Target, the ribosomal processing cysteine protease Prp from Bacillota: MIRAAFAEQNGNLIGFSIQGHALFDEYGRDIVCAAVTSAVQLTANGITEVVGERAQVDVKENEISFRLSKDCRSKEAFQFLKALYLHLDLLRQDYSGTIDITISEV

Starting design, a 63-residue minibinder: NSPTRTDLVAAIAFTQQNIERYGGDQEAFKRDFLELAREQLGEEIAERFAQVFDEAWEIVASQ

Co-folded model of the target and the binder:
């Protein structure tokens, strides 16, 4: 089970925390995990390298967290996070019981 | 039982992340991939992955 928790503020997604068994260390063991990891990498790179926004990124064995800077007002960065949410929701629909998605106001 | 829009995307992602471990051995990779799909996601979804595997492999291997 992959657990994706998105943080929302003022109608915008501003970050996420994704938990799953061995997300970055066990690619060869989980097809859905591979898809999630790929989408997360695209999103993080798109925001930091294409949009140019700073973000706090924390990577642990079973968790990756991403949060935009407190003063970020970039609509482009918000759109990348919305695209990630949509993509994970599509994966959740296609692979029942593999992904749980929540959104919390912060 | 037709593949969904995300089946090809997921197959590409998994192949990109794992292809080097197989040294270009497409048959061994296909066998392991489909066995994993059956174990993790069930026979119906594994059958969908079987339908998109060759395309996913060609996309990744051609890069």
């Amino acid at each position: 089970m992959i657990r994706a928790a998105f943080a929302e503020q003022n109608g915008n997604l501003i970050g996420f925390s994704i938990q799953g068994h061995a997300l970055f260390d066990e690619y060869g063991r989980d097809i859905v995990c591979a898809a999630v990891t790929s989408a997360v990498q695209l999103t993080a790179n798109g925001i930091t390298e294409v949009v140019g926004e700073r973000a706090q990124v924390d990577v642990k064995e079973n968790e990756i967290s991403f949060r935009l800077s407190k003063d970020c007002r970039s609509k482009e960065a918000f759109q990348f996070l919305k695209a990630l949410y949509l993509h994970l929701d599509l994966l959740r629909q296609d692979y029942s019981g593999t992904i749980d998605i929540t959104i919390s106001e912060v | 039982n037709s593949p969904t829009r995300t089946d090809l995307v997921a197959a590409i992602a998994f192949t990109q992340q794992n292809i080097e471990r197989y040294g270009g051995d497409q048959e061994a990779f296909k066998r392991d991939f489909l066995e994993l799909a059956r174990e993790q996601l069930g026979e119906e979804i594994a059958e969908r992955f079987a339908q998109v595997f060759d395309e996913a492999w060609e996309i990744v291997a051609s890069q």

The site joins two stretches of the target. One runs from G28 to S38 and places the charged R29 and D30 beside the nonpolar I31, V32 and A34. The other runs from H87 to T98 and includes L90, L91, the acidic D94 and the aromatic Y95. The binder meets them with three helices and its opening loop.

All structures and outcomes here are computed, and no binding has been measured. Each round mutates the reference, meaning the best design so far, and mutations are carried forward only where stated.

Round 1. What does D7E+V9A, in the binder's first helix, do to the starting design?

Result: A predicted loss. The longer E7 still hydrogen bonds to target Y95 and now lies against it, but the backbone hydrogen bond made at position 7 disappears, as does binder A10's contact with Y95. Position 9 only grazes target H87 before and after. This round alone cannot separate the two mutations.

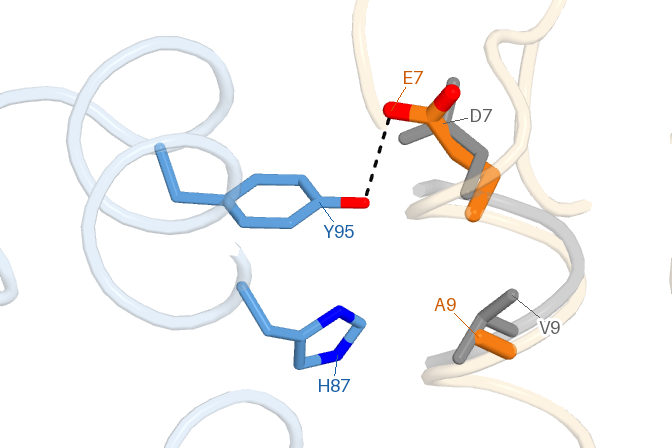
D7E+V9A near target H87 and Y95, with old side chains in gray, new ones in orange and target residues in blue. Dashes in these pictures mark polar contacts in a single prediction; the text counts only contacts that most of the models share.

Round 2. How does L41Y fare in the second helix?

Result: The modelled interface deteriorates. Binder L41 rests against target V32 and Y95. Tyrosine adds hydrogen bonds to target D30 and the backbone of I31 and V32, and reaches T98, but both it and binder A10 lose touch with Y95. The new polar contacts may not repay the lost packing around that ring.

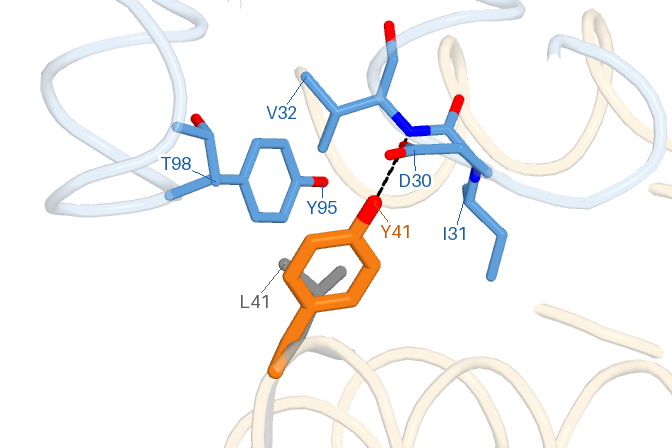
L41Y among target D30, I31, V32, Y95 and T98.

Round 3. What happens when T4K+T6R puts positive charges near target D94?

Result: Predicted affinity is lower. Both threonines hydrogen bond to target D94 in the reference. R6 forms a salt bridge with it but gives up target L91 and Y95, while K4 finds no stable partner. Short polar side chains may fit here better than long charged ones.

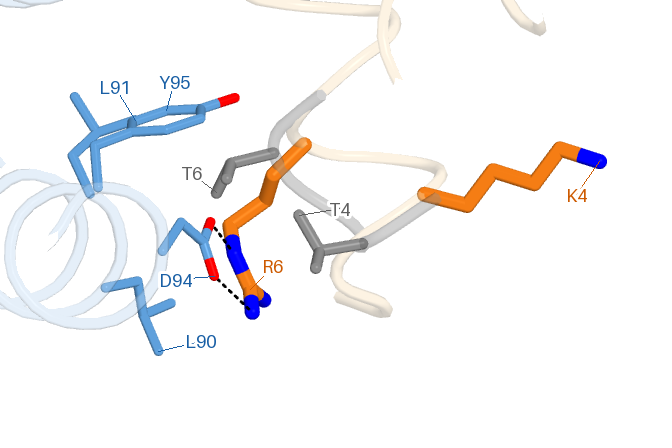
T4K+T6R with target L90, L91, D94 and Y95.

Round 4. What does V9A do alone?

Result: A predicted gain, and V9A enters the reference. Alanine, like valine, only brushes target H87, and the one new feature is binder D7 lying near the like-charged target D94, so the contacts do not explain the gain. The comparison does point to D7E as the liability in round 1.

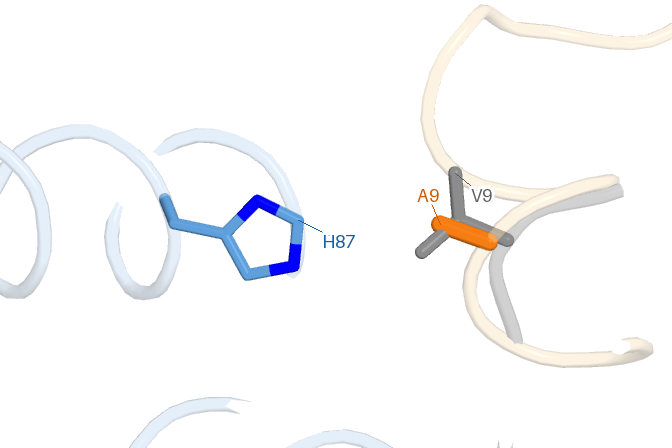
V9A beside target H87.

Round 5. How does the first helix respond to T6Y?

Result: A large predicted loss. The ring spreads over target H87, L90, L91 and D94, but threonine's hydrogen bond to D94 is gone. As in round 3, a small hydrogen-bonding residue seems to suit this position better than a bulky one.

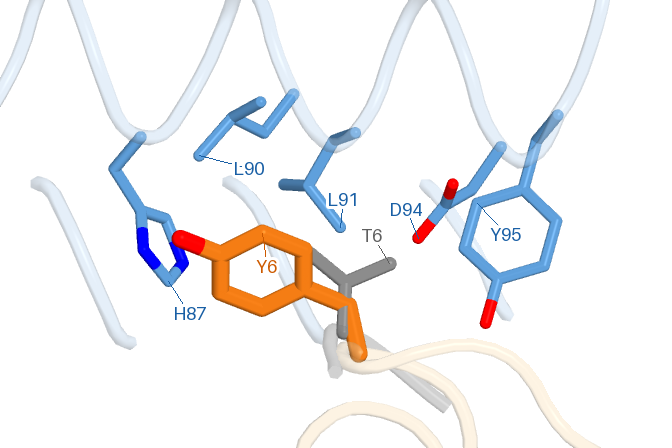
T6Y with target H87, L90, L91, D94 and Y95.

Round 6. What follows from F14I+L36P?

Result: The variant is far inferior by the score, and it cannot be placed reliably on the target. In the reference, binder F14 covers target G28, D30, I31 and A34, while binder L36 meets target R29 and I31. Removing the broad ring could empty that patch, and proline could disrupt the second helix. Either or both may be responsible.

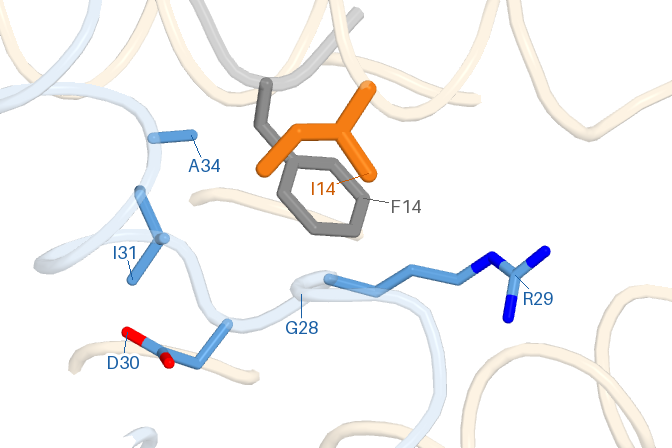
F14I with target G28, R29, D30, I31 and A34.

Round 7. What is the effect of T4Y in the opening loop?

Result: Predicted affinity is much lower. Threonine touches and hydrogen bonds to target D94, whereas tyrosine makes no lasting contact. Binder T6 also shifts away from target L90. The short threonine probably holds its hydroxyl where tyrosine cannot.

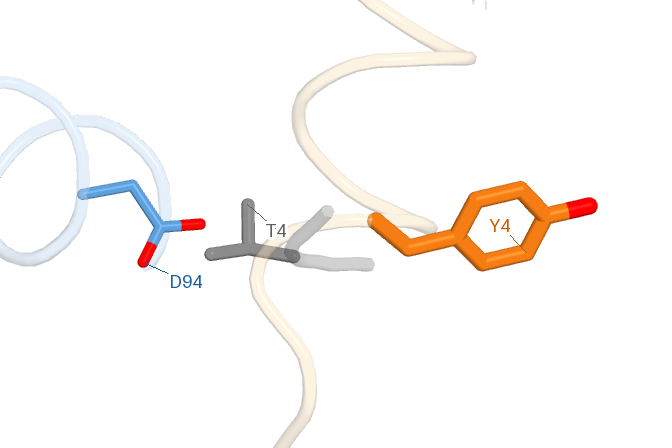
T4Y near target D94.

Round 8. How does F49W play out in the third helix?

Result: The modelled interface deteriorates sharply. Binder F49 sits against target I31 and Y95. Tryptophan keeps I31 but exchanges packing against Y95 for a hydrogen bond. Binder F33 also loses target I31, and binder F14 loses target G28, suggesting that the larger ring disturbs its surroundings.

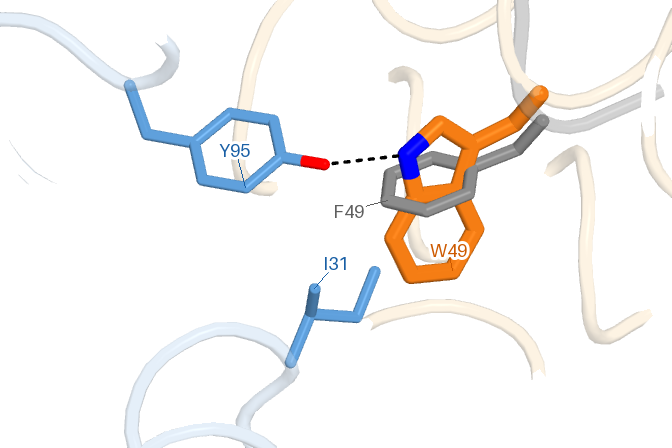
F49W with target I31 and Y95.

Round 9. Where does T4K+Q40V leave the design?

Result: The pair is expected to hurt badly. Valine has no polar group to replace Q40's hydrogen bond to the backbone of target I31, and K4 touches target D94 without hydrogen bonding. Binder R5 gains a salt bridge to D94, apparently too little compensation. The cost cannot be assigned to one mutation.

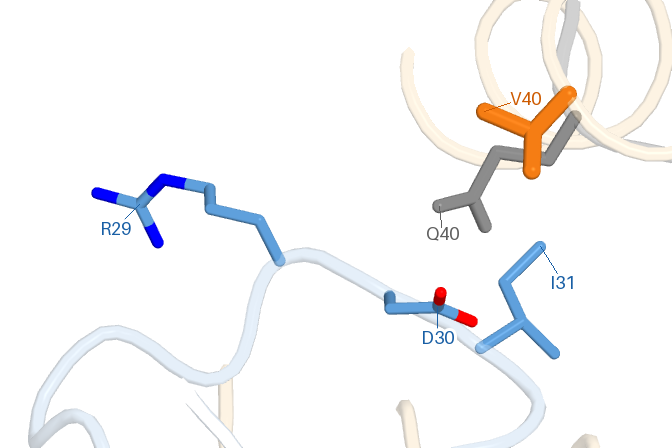
Q40V near target R29, D30 and I31.

Round 10. What does adding a single hydroxyl, through F49Y, do?

Result: It brings a large predicted loss. Tyrosine retains the contacts with target I31 and Y95 and adds a hydrogen bond to Y95, so the contacts offer no obvious cause. Taken with F49W, this suggests that a polar group is costly to bury here, even with a partner.

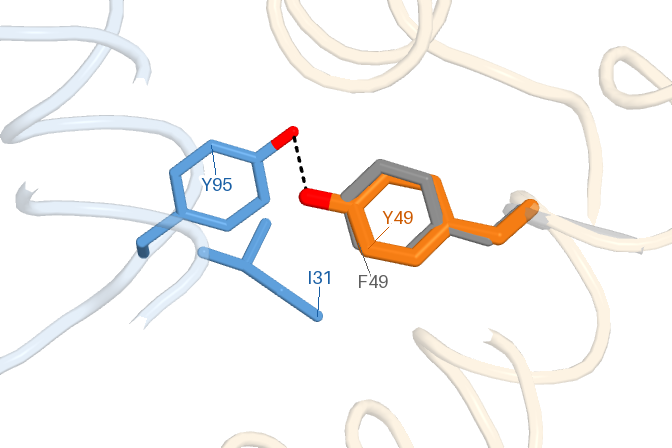
F49Y with target I31 and Y95.

Round 11. How does A11T+F49M compare with the reference?

Result: The modelled interface improves, and both mutations are kept. Methionine preserves the packing against target I31 and Y95, and binder L41 now reaches I31 too. Position 11 stays off the target. A flexible, nonpolar side chain at 49 would account for the contrast with tryptophan and tyrosine, although A11T may contribute.

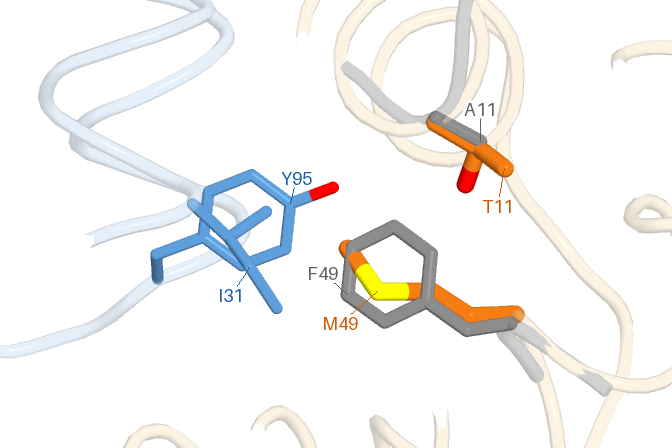
A11T+F49M with target I31 and Y95.

Round 12. What comes of R5G+W57F, in the first and third helices?

Result: A large predicted loss, with no dependable placement of the binder. Neither original residue has a stable contact with the target, so the cause may lie within the binder. Glycine tends to destabilize helices, and a smaller ring at 57 could loosen the fold.

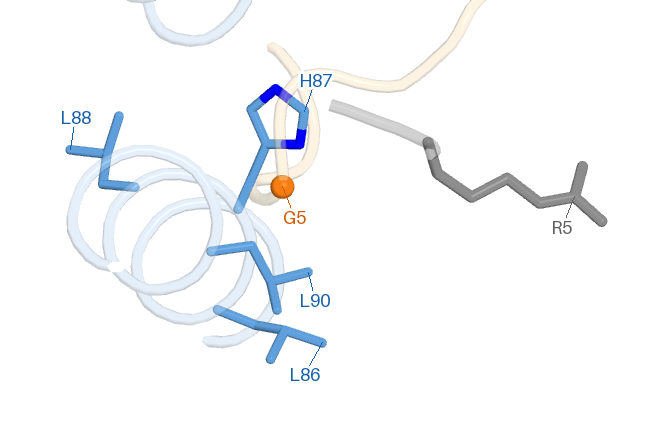
R5G, with the variant overlaid on the reference pose, near target L86, H87, L88 and L90.

Round 13. What does A13S+E39W change?

Result: The variant is inferior by the score. Binder A13 only skims target A34, A35 and S38, and serine adds a hydrogen bond to S38. However, binder F14 loses target G28, while position 39 remains out of contact. The cause is unclear, but again an extra hydrogen bond does not ensure a gain.

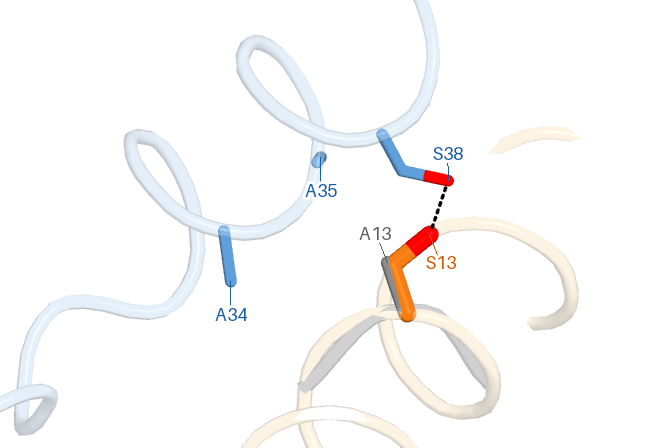
A13S beside target A34, A35 and S38.

Round 14. How does the binder fare with S2P+K30R?

Result: Predicted affinity is higher, and both mutations join the reference. Neither position holds a contact with the target before or after, and binder L36 eases off target I31, so the contacts leave the gain unexplained. Proline might stiffen the opening loop, but neither mutation is tested alone.

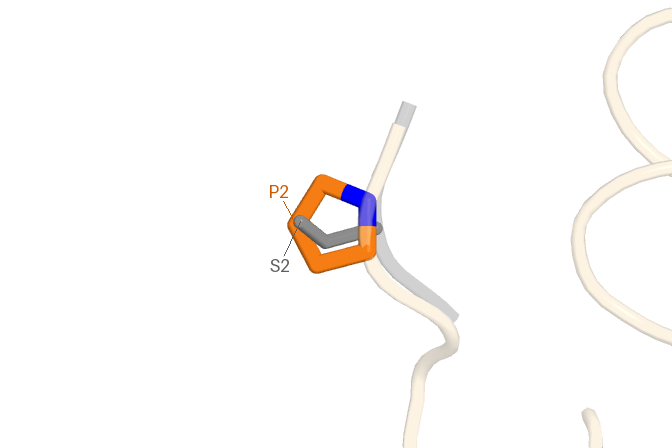
S2P, with no target residue near enough to be drawn.

Round 15. What about the conservative pair F33Y+I45L?

Result: It is expected to hurt. Y33 still meets target I31 and L45 still meets target Y95. Nearby, though, binder L41 loses target V32 and binder M49 loses target I31. These side chains seem to pack as a unit, so that changing some displaces others.

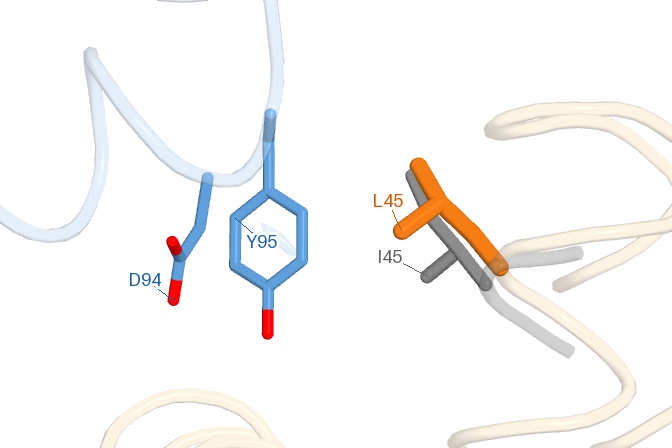
I45L with target D94 and Y95.

Round 16. What does E35R+Q40R do in the binder's second helix?

Result: Predicted affinity is far lower. R40 forms a salt bridge with target D30, replacing glutamine's hydrogen bonds to the backbone of target R29 and I31. Binder position 35 remains off the interface. Together with round 9, this suggests that the backbone bonds matter, though both rounds include a second mutation.

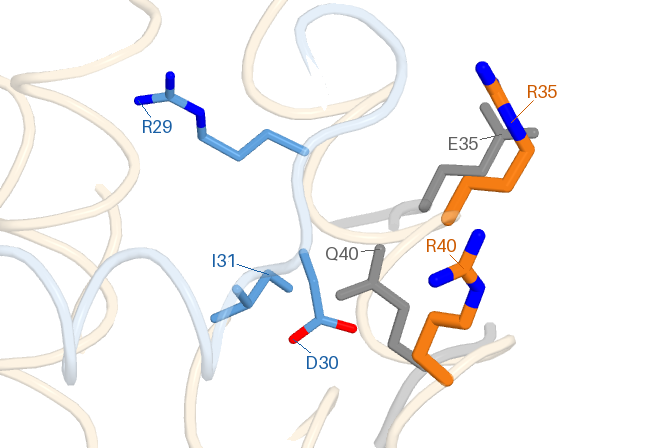
E35R+Q40R with target R29, D30 and I31.

Round 17. How does A13M+N18T affect the design?

Result: The modelled interface deteriorates markedly. Methionine makes fuller contact with target A35 and S38 than alanine does, while T18 gives up asparagine's contact with target G28 and scarcely reaches R29. Crowding at 13, lost reach at 18, or both could be the cause.

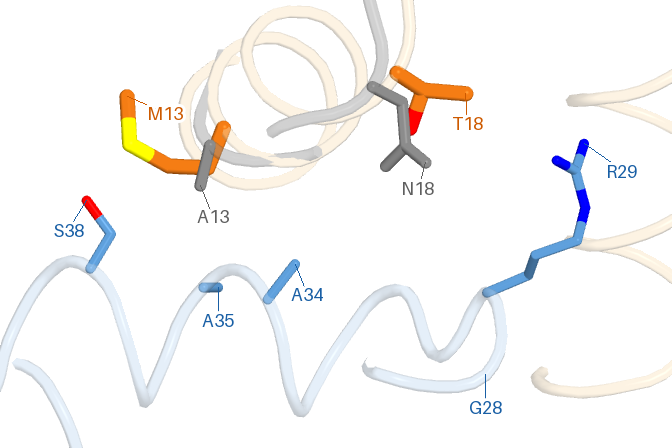
A13M+N18T with target G28, R29, A34, A35 and S38.

Round 18. What is the outcome of A10M+F14I?

Result: A large predicted loss, and the binder has no trustworthy position on the target. Binder A10 lies against target Y95, where methionine may not fit, and binder F14 spans target G28 to I31 as well as A34. Both variants carrying F14I lose their placement, which implicates the missing ring without isolating it.

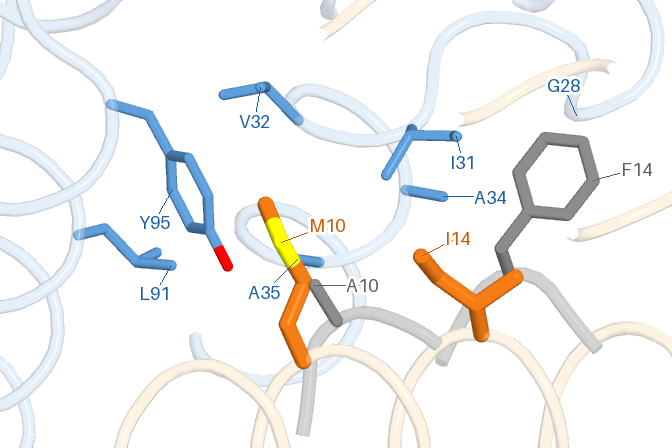
A10M+F14I with target G28, I31, V32, A34, A35, L91 and Y95.

Round 19. What does A13G+L36F yield?

Result: A design that is far inferior by the score. Glycine loses alanine's light contact with target A34, A35 and S38, and may weaken the first helix. F36 presses on target R29, which leucine only grazes, and binder R21 reaches target Y27. The separate effects of the two mutations are unknown.

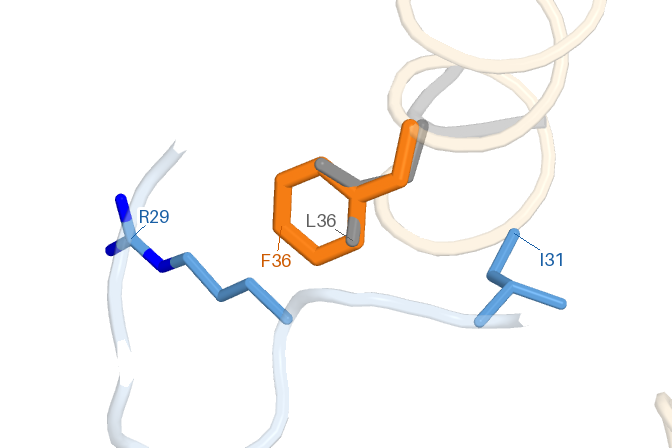
L36F near target R29 and I31.

The best design is the reference from round 14, which carries S2P+V9A+A11T+K30R+F49M and is far superior to the start by the score: NPPTRTDLAATIAFTQQNIERYGGDQEAFRRDFLELAREQLGEEIAERMAQVFDEAWEIVASQ

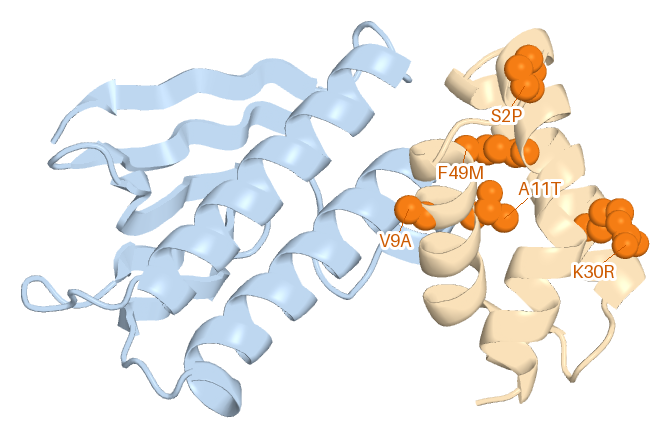
The final complex, with the target in pale blue, the binder in pale orange and side chains that differ from the start as orange spheres.

The predictions favor a binder that surrounds target I31 and Y95 with nonpolar side chains. In the confidently modelled final interface, binder F14 and F33 meet I31, binder A10 and I45 meet Y95, and binder L41 and M49 bridge the two. The preferred choices appear to be an aromatic ring at 14, leucine at 41 and a nonpolar residue such as methionine at 49.

Around that core, they favor well-placed polar groups. Binder T4 and T6 hydrogen bond to target D94, and binder D7 to target Y95. Binder Q40 engages the backbone of target R29 and I31, and binder Q17, which is never varied, that of target A34. Alanine is favored at binder position 9 and, less certainly, at 13.

The predictions disfavor bulky residues at binder positions 4 and 6, polar-tipped rings at 41 and 49, and probably glycine or proline within the helices. Variants that trade existing hydrogen bonds for salt bridges also fare worse, so a new contact should always be weighed against the ones it displaces.